Editing a nanobody against a cold-shock protein

The target was a cold-shock protein from Actinomycetota, with the sequence: MQATVFSHAPDSPTVVVTDDGLRLQAQPHVFAASGLRFVRPGQRVSITVEDGVVTRLWIVGIGDGETIG

The starting nanobody, numbered sequentially along its chain, was: EVQLVESGGGLVQPGGSLRLSCAASGVTASNYVMGWFRQAPGKGREFVATHIVIAGIERTNYADSVKGRFTISRDNAGNSVYLQMNSLRAEDTAVYYCLFQDLEKPVSDPGYKYWGQGTQVTVSS

Modelled complex:
Amino acid sequence: MQATVFSHAPDSPTVVVTDDGLRLQAQPHVFAASGLRFVRPGQRVSITVEDGVVTRLWIVGIGDGETIG
Amino acid sequence: EVQLVESGGGLVQPGGSLRLSCAASGVTASNYVMGWFRQAPGKGREFVATHIVIAGIERTNYADSVKGRFTISRDNAGNSVYLQMNSLRAEDTAVYYCLFQDLEKPVSDPGYKYWGQGTQVTVSS
């Protein structure tokens, strides 16, 4: 599913808002597994959700379009 | 305090169109969700369309079931949001609710989320 980044800081959960307005968190280890260096508020991301938490986070792109914070 | 008033519902034949309006007052947040949900009889409330503003970036989102048929928009001069519904189908029959979420408040704050009273849309021959 798609979401928008609300807040992101080192060693803190990444807070995202889903298209239907649900506020969810990705723990730091989930963000680290994405391979992204950082993201900014307003950045669009893809997520998987299990039991109300983000289990995977990534940006769909062509490799050279990877977003940096 | 935020107040939301919906209007524009009614009875329409399949293939018809309706335009819903939501007049909002008291909106002061810079990071917010505003949009439309619907609830058919015996069902939970479901996402239809949202306008999300975070860090000055505006995004418009639609449920897959309404993409290409429904368009959310807003009045730049006022705090009104609209839902243009085209090519209506029987399965679009529901009470449609306007939503406002203040993303600057924690989810435990009573000012976090506001719903309108709802407006009935009935699609029937």
């Amino acid at each position: 599913m798609q979401a928008t980044v609300f807040s992101h800081a080192p060693d803190s959960p990444t807070v995202v808002v889903t298209d239907d307005g649900l506020r969810l968190q990705a723990q730091p280890h989930v963000f680290a597994a994405s391979g992204l260096r950082f993201v900014r508020p307003g950045q669009r991301v893809s997520i998987t959700v299990e039991d109300g938490v983000v289990t995977r986070l990534w940006i769909v792109g062509i490799g050279d379009g990877e977003t940096i914070g | 305090e935020v107040q939301l008033v919906e209007s524009g519902g009614g009875l329409v034949q399949p293939g018809g169109s309706l335009r819903l309006s939501c007049a909002a007052s008291g909106v002061t947040a810079s990071n917010y969700v505003m949009g439309w949900f619907r609830q058919a009889p015996g069902k939970g409330r479901e996402f239809v369309a949202t306008h999300i503003v975070i860090a000055g970036i505006e995004r418009t989102n639609y449920a897959d079931s309404v993409k290409g048929r429904f368009t959310i928009s807003r009045d730049n001069a006022g705090n009104s949001v609209y839902l243009q519904m085209n090519s209506l189908r029987a399965e679009d029959t529901a009470v449609y609710y306007c939503l406002f979420q203040d993303l600057e408040k924690p989810v435990s704050d009573p000012g976090y989320k506001y719903w309108g009273q709802g407006t009935q849309v009935t699609v029937s021959s």

Structures and outcomes alike were computed, so every verdict rested on prediction rather than measurement.

The first candidate carried L103Y, in the binder's CDR3. Relative to the starting design, predicted affinity rose. L103 had rested against target F6 and V17, with a backbone hydrogen bond to target R23. Tyrosine kept all of this, added packing against target G21 and R23, and hydrogen-bonded to the G21 backbone. Binder Q101 also gained a hydrogen bond to target R23. A ring with a polar tip probably suited this mix of hydrophobic surface and exposed backbone. The candidate became the incumbent, the design on which further edits were made.

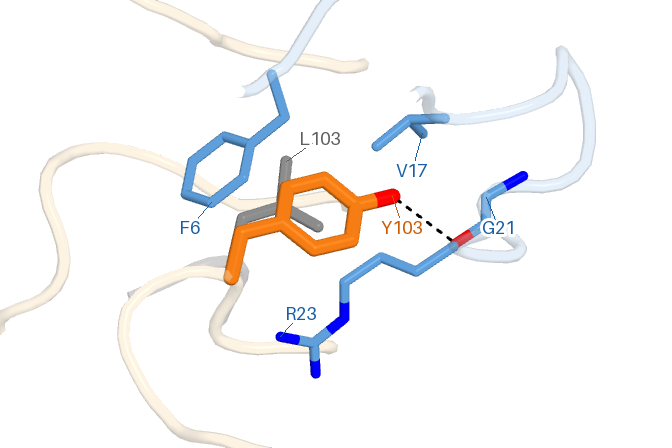
L103Y beside target F6, V17, G21 and R23, with the old side chain gray, the new one orange and target residues blue. In every panel, a dashed line is a polar contact in that particular model; the text follows the consensus of the predictions, so the two can differ.

The next edit was Q101E, also in CDR3. The model indicated a weaker interface. Glutamine had hydrogen-bonded to target R23 and the backbone of target G21, whereas glutamate made only a salt bridge with R23. Binder Y103 lost its bond to target G21 as well, so the new charge pair may not have repaid the lost hydrogen bonds. The incumbent stayed.

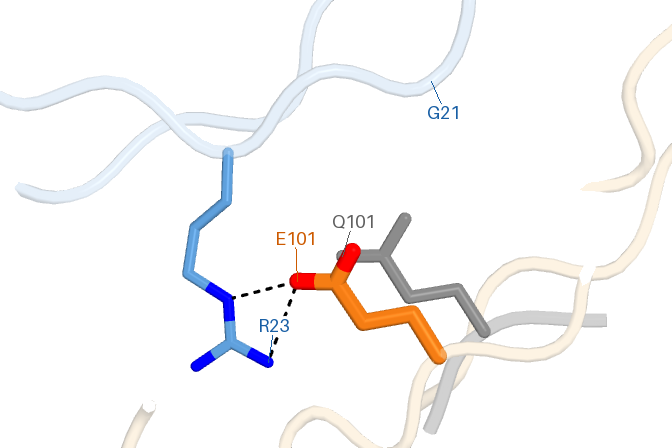
Q101E beside target G21 and R23.

Once T50D and I52V were introduced in CDR2, the predicted interaction weakened sharply, and both were discarded. T50 had hydrogen-bonded to the backbone of target D19 and lain against target D20, while I52 touched D19. The candidate could not be placed reliably on the target. Repulsion between the new aspartate and the target's acidic pair was plausible, but could not be separated from the effect of shortening I52.

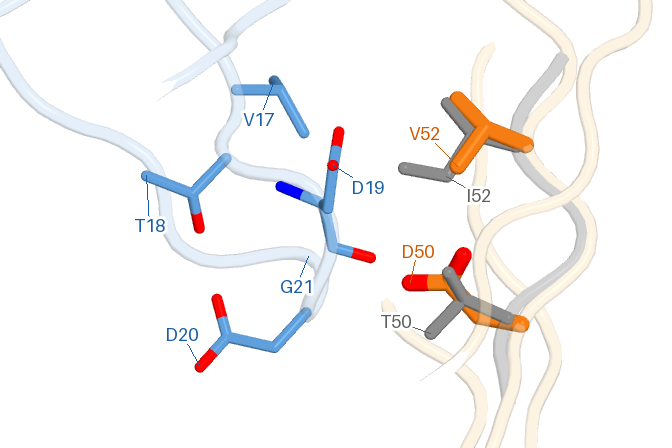
T50D and I52V laid onto the incumbent's pose, with target V17, T18, D19, D20 and G21.

Another candidate combined D102H and Y103N in CDR3. Its predicted affinity fell far below the incumbent's. D102 had only grazed target R23, and histidine made no lasting contact. N103 retained the contact with target F6 and the backbone bond to R23, but gave up the ring's other interactions with target V17, G21 and R23. Lost packing was a likely cost, though either edit could have contributed. Neither was kept.

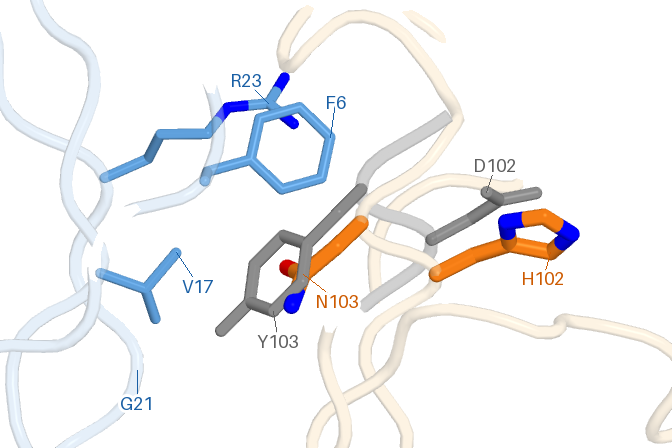
D102H and Y103N with target F6, V17, G21 and R23.

For V33I, in CDR1, the model reported a much weaker interface, and the edit was dropped. Valine had brushed target G21, and isoleucine brushed D19 and D20 too without settling against any of them. Binder T50 lost its packing on target D20, and binder Q101 its bond to target R23. The extra methyl group may have unsettled its neighbours.

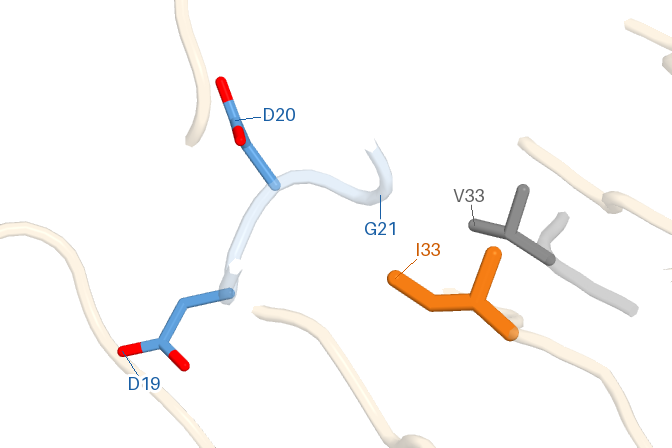
V33I beside target D19, D20 and G21.

With I52A in CDR2, the computed interaction became far weaker, so the incumbent remained. Isoleucine had leaned on target D19, and the alanine candidate had no dependable binding position. Since this edit came alone, it suggested that hydrophobic bulk here helped to seat the binder against the target's loop.

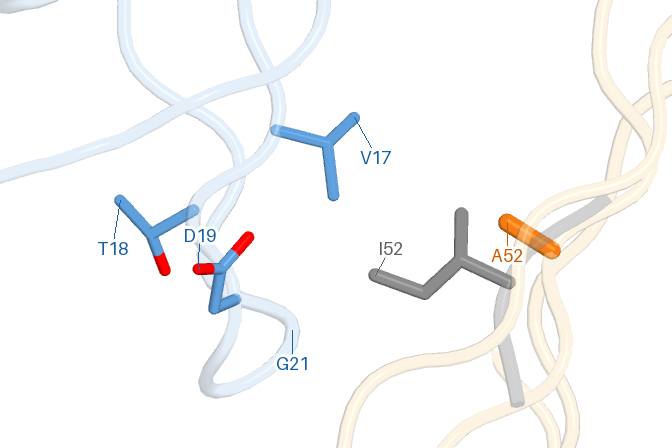
I52A laid onto the incumbent's pose, with target V17, T18, D19 and G21.

Next came N31Y in CDR1 with A55V in CDR2. Predicted affinity was about level with the incumbent's. N31 had packed against target F6 and A55 against target P41, yet their larger replacements only skimmed those residues. Binder I54 lost contact with target T4 and V17, while binder I52 shifted from target D19 to V17. The added bulk seemed to rearrange contacts without net benefit, and the pair was not adopted.

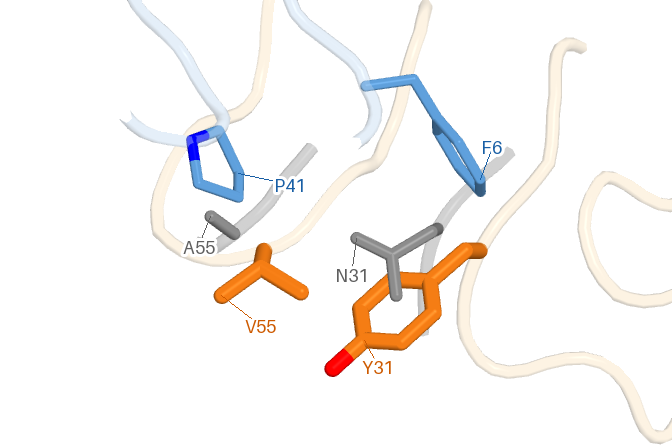
N31Y and A55V with target F6 and P41.

Q101E was then paired with V107M in CDR3. According to the model, the interface strengthened. E101 again traded glutamine's hydrogen bonds for a salt bridge with target R23, but this time binder Y103 kept its bond to target G21, and binder V33 packed against that glycine. Because Q101E alone had fared worse, methionine evidently helped in this background, although it was never tried by itself. Its own contacts did not explain why: like valine, it scarcely reached target R23. This candidate, carrying L103Y, Q101E and V107M, became the incumbent.

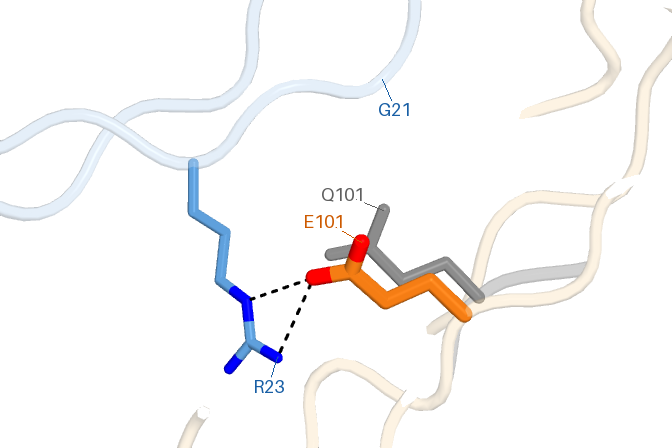
Q101E with target G21 and R23.

Once E101Y and Y103R were introduced, the predicted interaction weakened greatly, and no reliable arrangement of the complex emerged. The pair removed both the acid that met target R23 and the ring that covered target F6 and V17. It also put a positive charge where target R23 might repel it. Any of these changes could have mattered, and both edits were set aside.

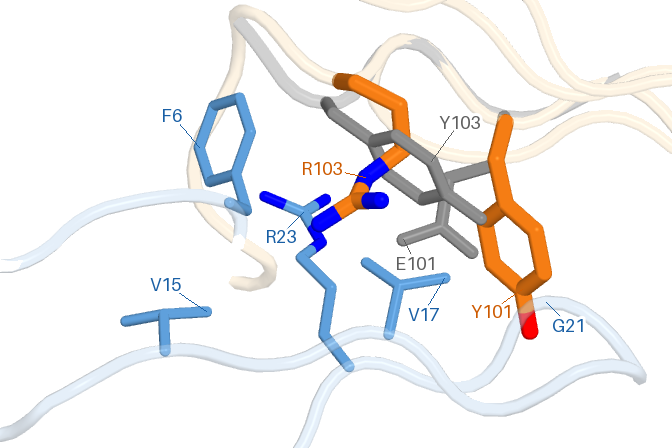
E101Y and Y103R laid onto the incumbent's pose, with target F6, V15, V17, G21 and R23.

The following candidate carried E104D in CDR3. Relative to the incumbent, expected affinity was lowered, and the edit was not kept. Neither acid made steady contact with the target. However, binder Y103 lost its bond to target G21, and binder V33 and I54 lost packing against target G21 and V17 respectively. The shorter side chain may have acted indirectly, through the shape of the loop.

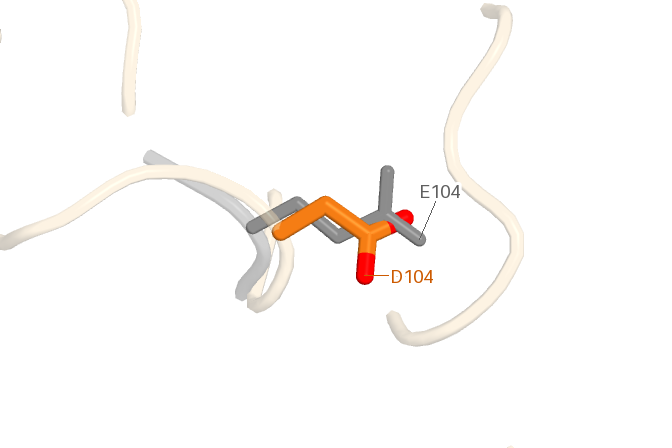
E104D, with no target residue close enough to be drawn.

For N31R in CDR1 together with Y103T in CDR3, the model gave a far weaker interface, and both were rejected. Binder N31 and Y103 had each lain against target F6, with the tyrosine also reaching target V17, G21 and R23. The candidate's position was too uncertain for new contacts to be read. Threonine was probably too short to replace the ring, but the arginine could have shared the blame.

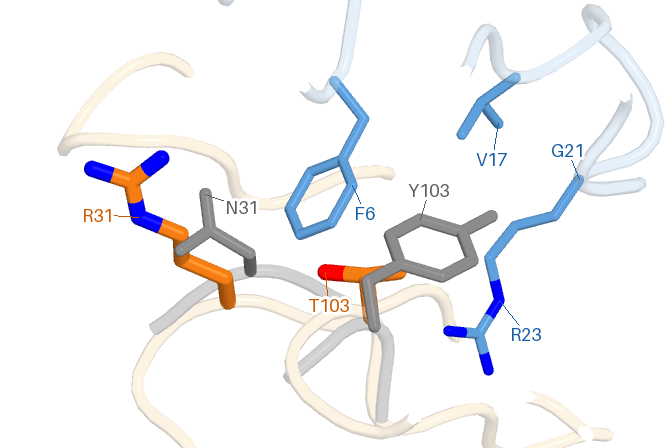
N31R and Y103T laid onto the incumbent's pose, with target F6, V17, G21 and R23.

When I54V in CDR2 was introduced with Y112E in CDR3, the predicted interaction weakened. I54 had spanned target T4, F6, V17 and P41, but valine reached only T4 and F6. E112 formed a salt bridge with target R23, which tyrosine had hardly touched, and binder M107 gained packing against target V15, L24 and Q25. These gains may not have offset the reduced coverage at position 54, though removing the tyrosine could have had its own cost. The incumbent stood.

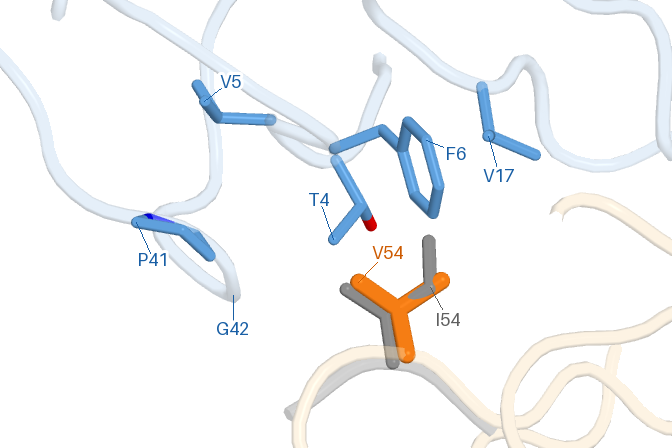
I54V with target T4, V5, F6, V17, P41 and G42.

Another candidate carried D102W in CDR3. Its predicted affinity was much lower than the incumbent's, and it was dropped. Aspartate had only skirted target R23, and tryptophan found no stable partner. Next door, binder Y103 lost its packing against target V17 and its backbone bond to target R23, which bonded instead to the backbone of binder P110. The aspartate therefore seemed to matter for arranging the loop, despite making little contact itself.

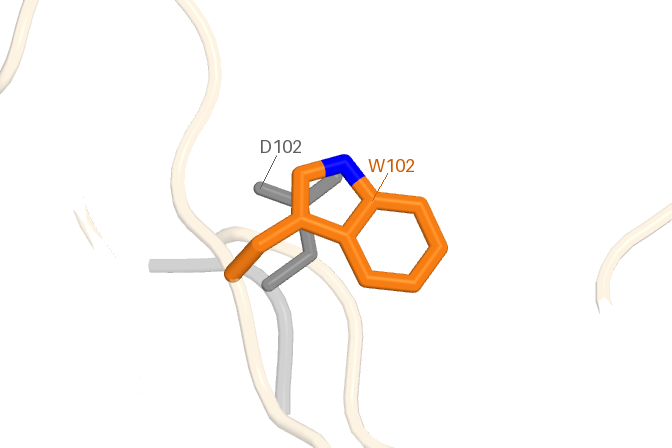
D102W, with no target residue near enough to be shown.

For I54M combined with E101W, the model indicated a weaker interface. Methionine kept the contacts with target T4, F6 and V17 but missed P41, while tryptophan exchanged the salt bridge to target R23 for packing against G21. Binder M107 reached target L24 and Q25, but binder I52 and I57 lost their contacts with target D19 and G42. Either the lost charge or the altered CDR2 packing could have been responsible, and neither edit was retained.

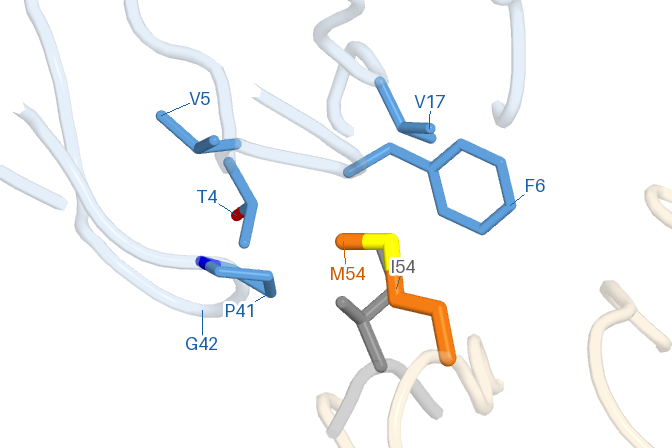
I54M with target T4, V5, F6, V17, P41 and G42.

Once R59G was introduced in CDR2, the computed interaction weakened severely, and the incumbent remained. R59 had packed against target R44 despite their like charges. Glycine removed that possible repulsion, yet left the binder without a reliable placement. The long side chain's packing may have outweighed its charge penalty, or glycine may have made the backbone too flexible.

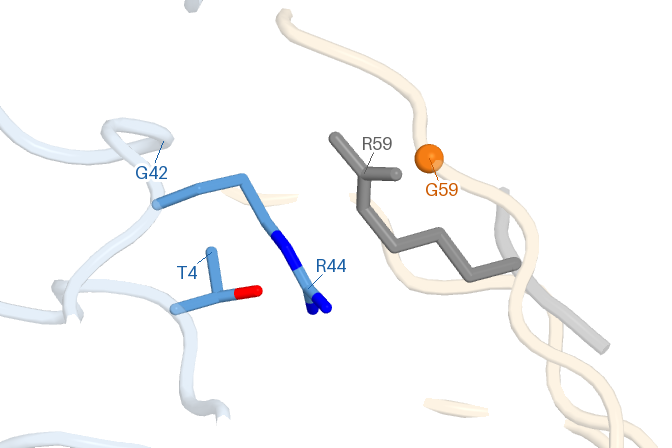
R59G laid onto the incumbent's pose, with target T4, G42 and R44.

The next candidate joined D102M and P106S in CDR3. Expected affinity fell far below the incumbent's, and the pair was discarded. Both original residues had lightly touched target R23, whereas methionine made no lasting contact and serine just grazed target F6. Binder Y103 and K105 lost their backbone bonds to target R23, which again bonded to binder P110, and Y103 also lost its bond to target G21. As with D102W, the loop appeared to have shifted, though here either edit could have caused it.

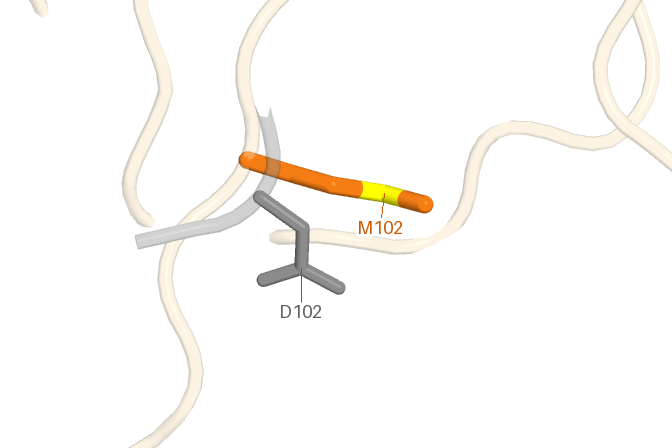
D102M, with no target residue close enough to appear.

The best design overall carried Q101E, Y103 in place of the original leucine, and V107M. It was predicted to bind better than the starting nanobody, with moderate confidence in its modelled interface. Its sequence was: EVQLVESGGGLVQPGGSLRLSCAASGVTASNYVMGWFRQAPGKGREFVATHIVIAGIERTNYADSVKGRFTISRDNAGNSVYLQMNSLRAEDTAVYYCLFEDYEKPMSDPGYKYWGQGTQVTVSS

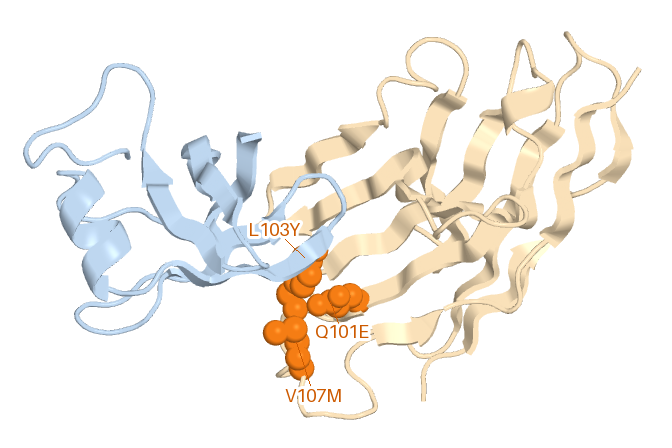
The final complex, with the target pale blue, the binder pale orange and the side chains from Q101E, L103Y and V107M as orange spheres.

Against this target, the predictions favored tyrosine at binder position 103, covering target F6, V17 and R23 while bonding to the G21 backbone. Target R23 was also held by the backbones of binder Y103 and K105 and by glutamate at 101, which came out ahead only alongside methionine at 107. In CDR2, the favored design met target D19 and D20 with an uncharged threonine at 50 and isoleucine at 52, spread isoleucine 54 across target T4, F6, V17 and P41, and kept arginine 59 against target R44.

The predictions disfavored cutting back binder position 52 or 59 and enlarging V33, and every paired edit that removed Y103 or I54 or put an acid at 50 lost ground. They also favored leaving binder D102 and E104 alone, probably because these residues, though making little contact themselves, helped to position the loop that did.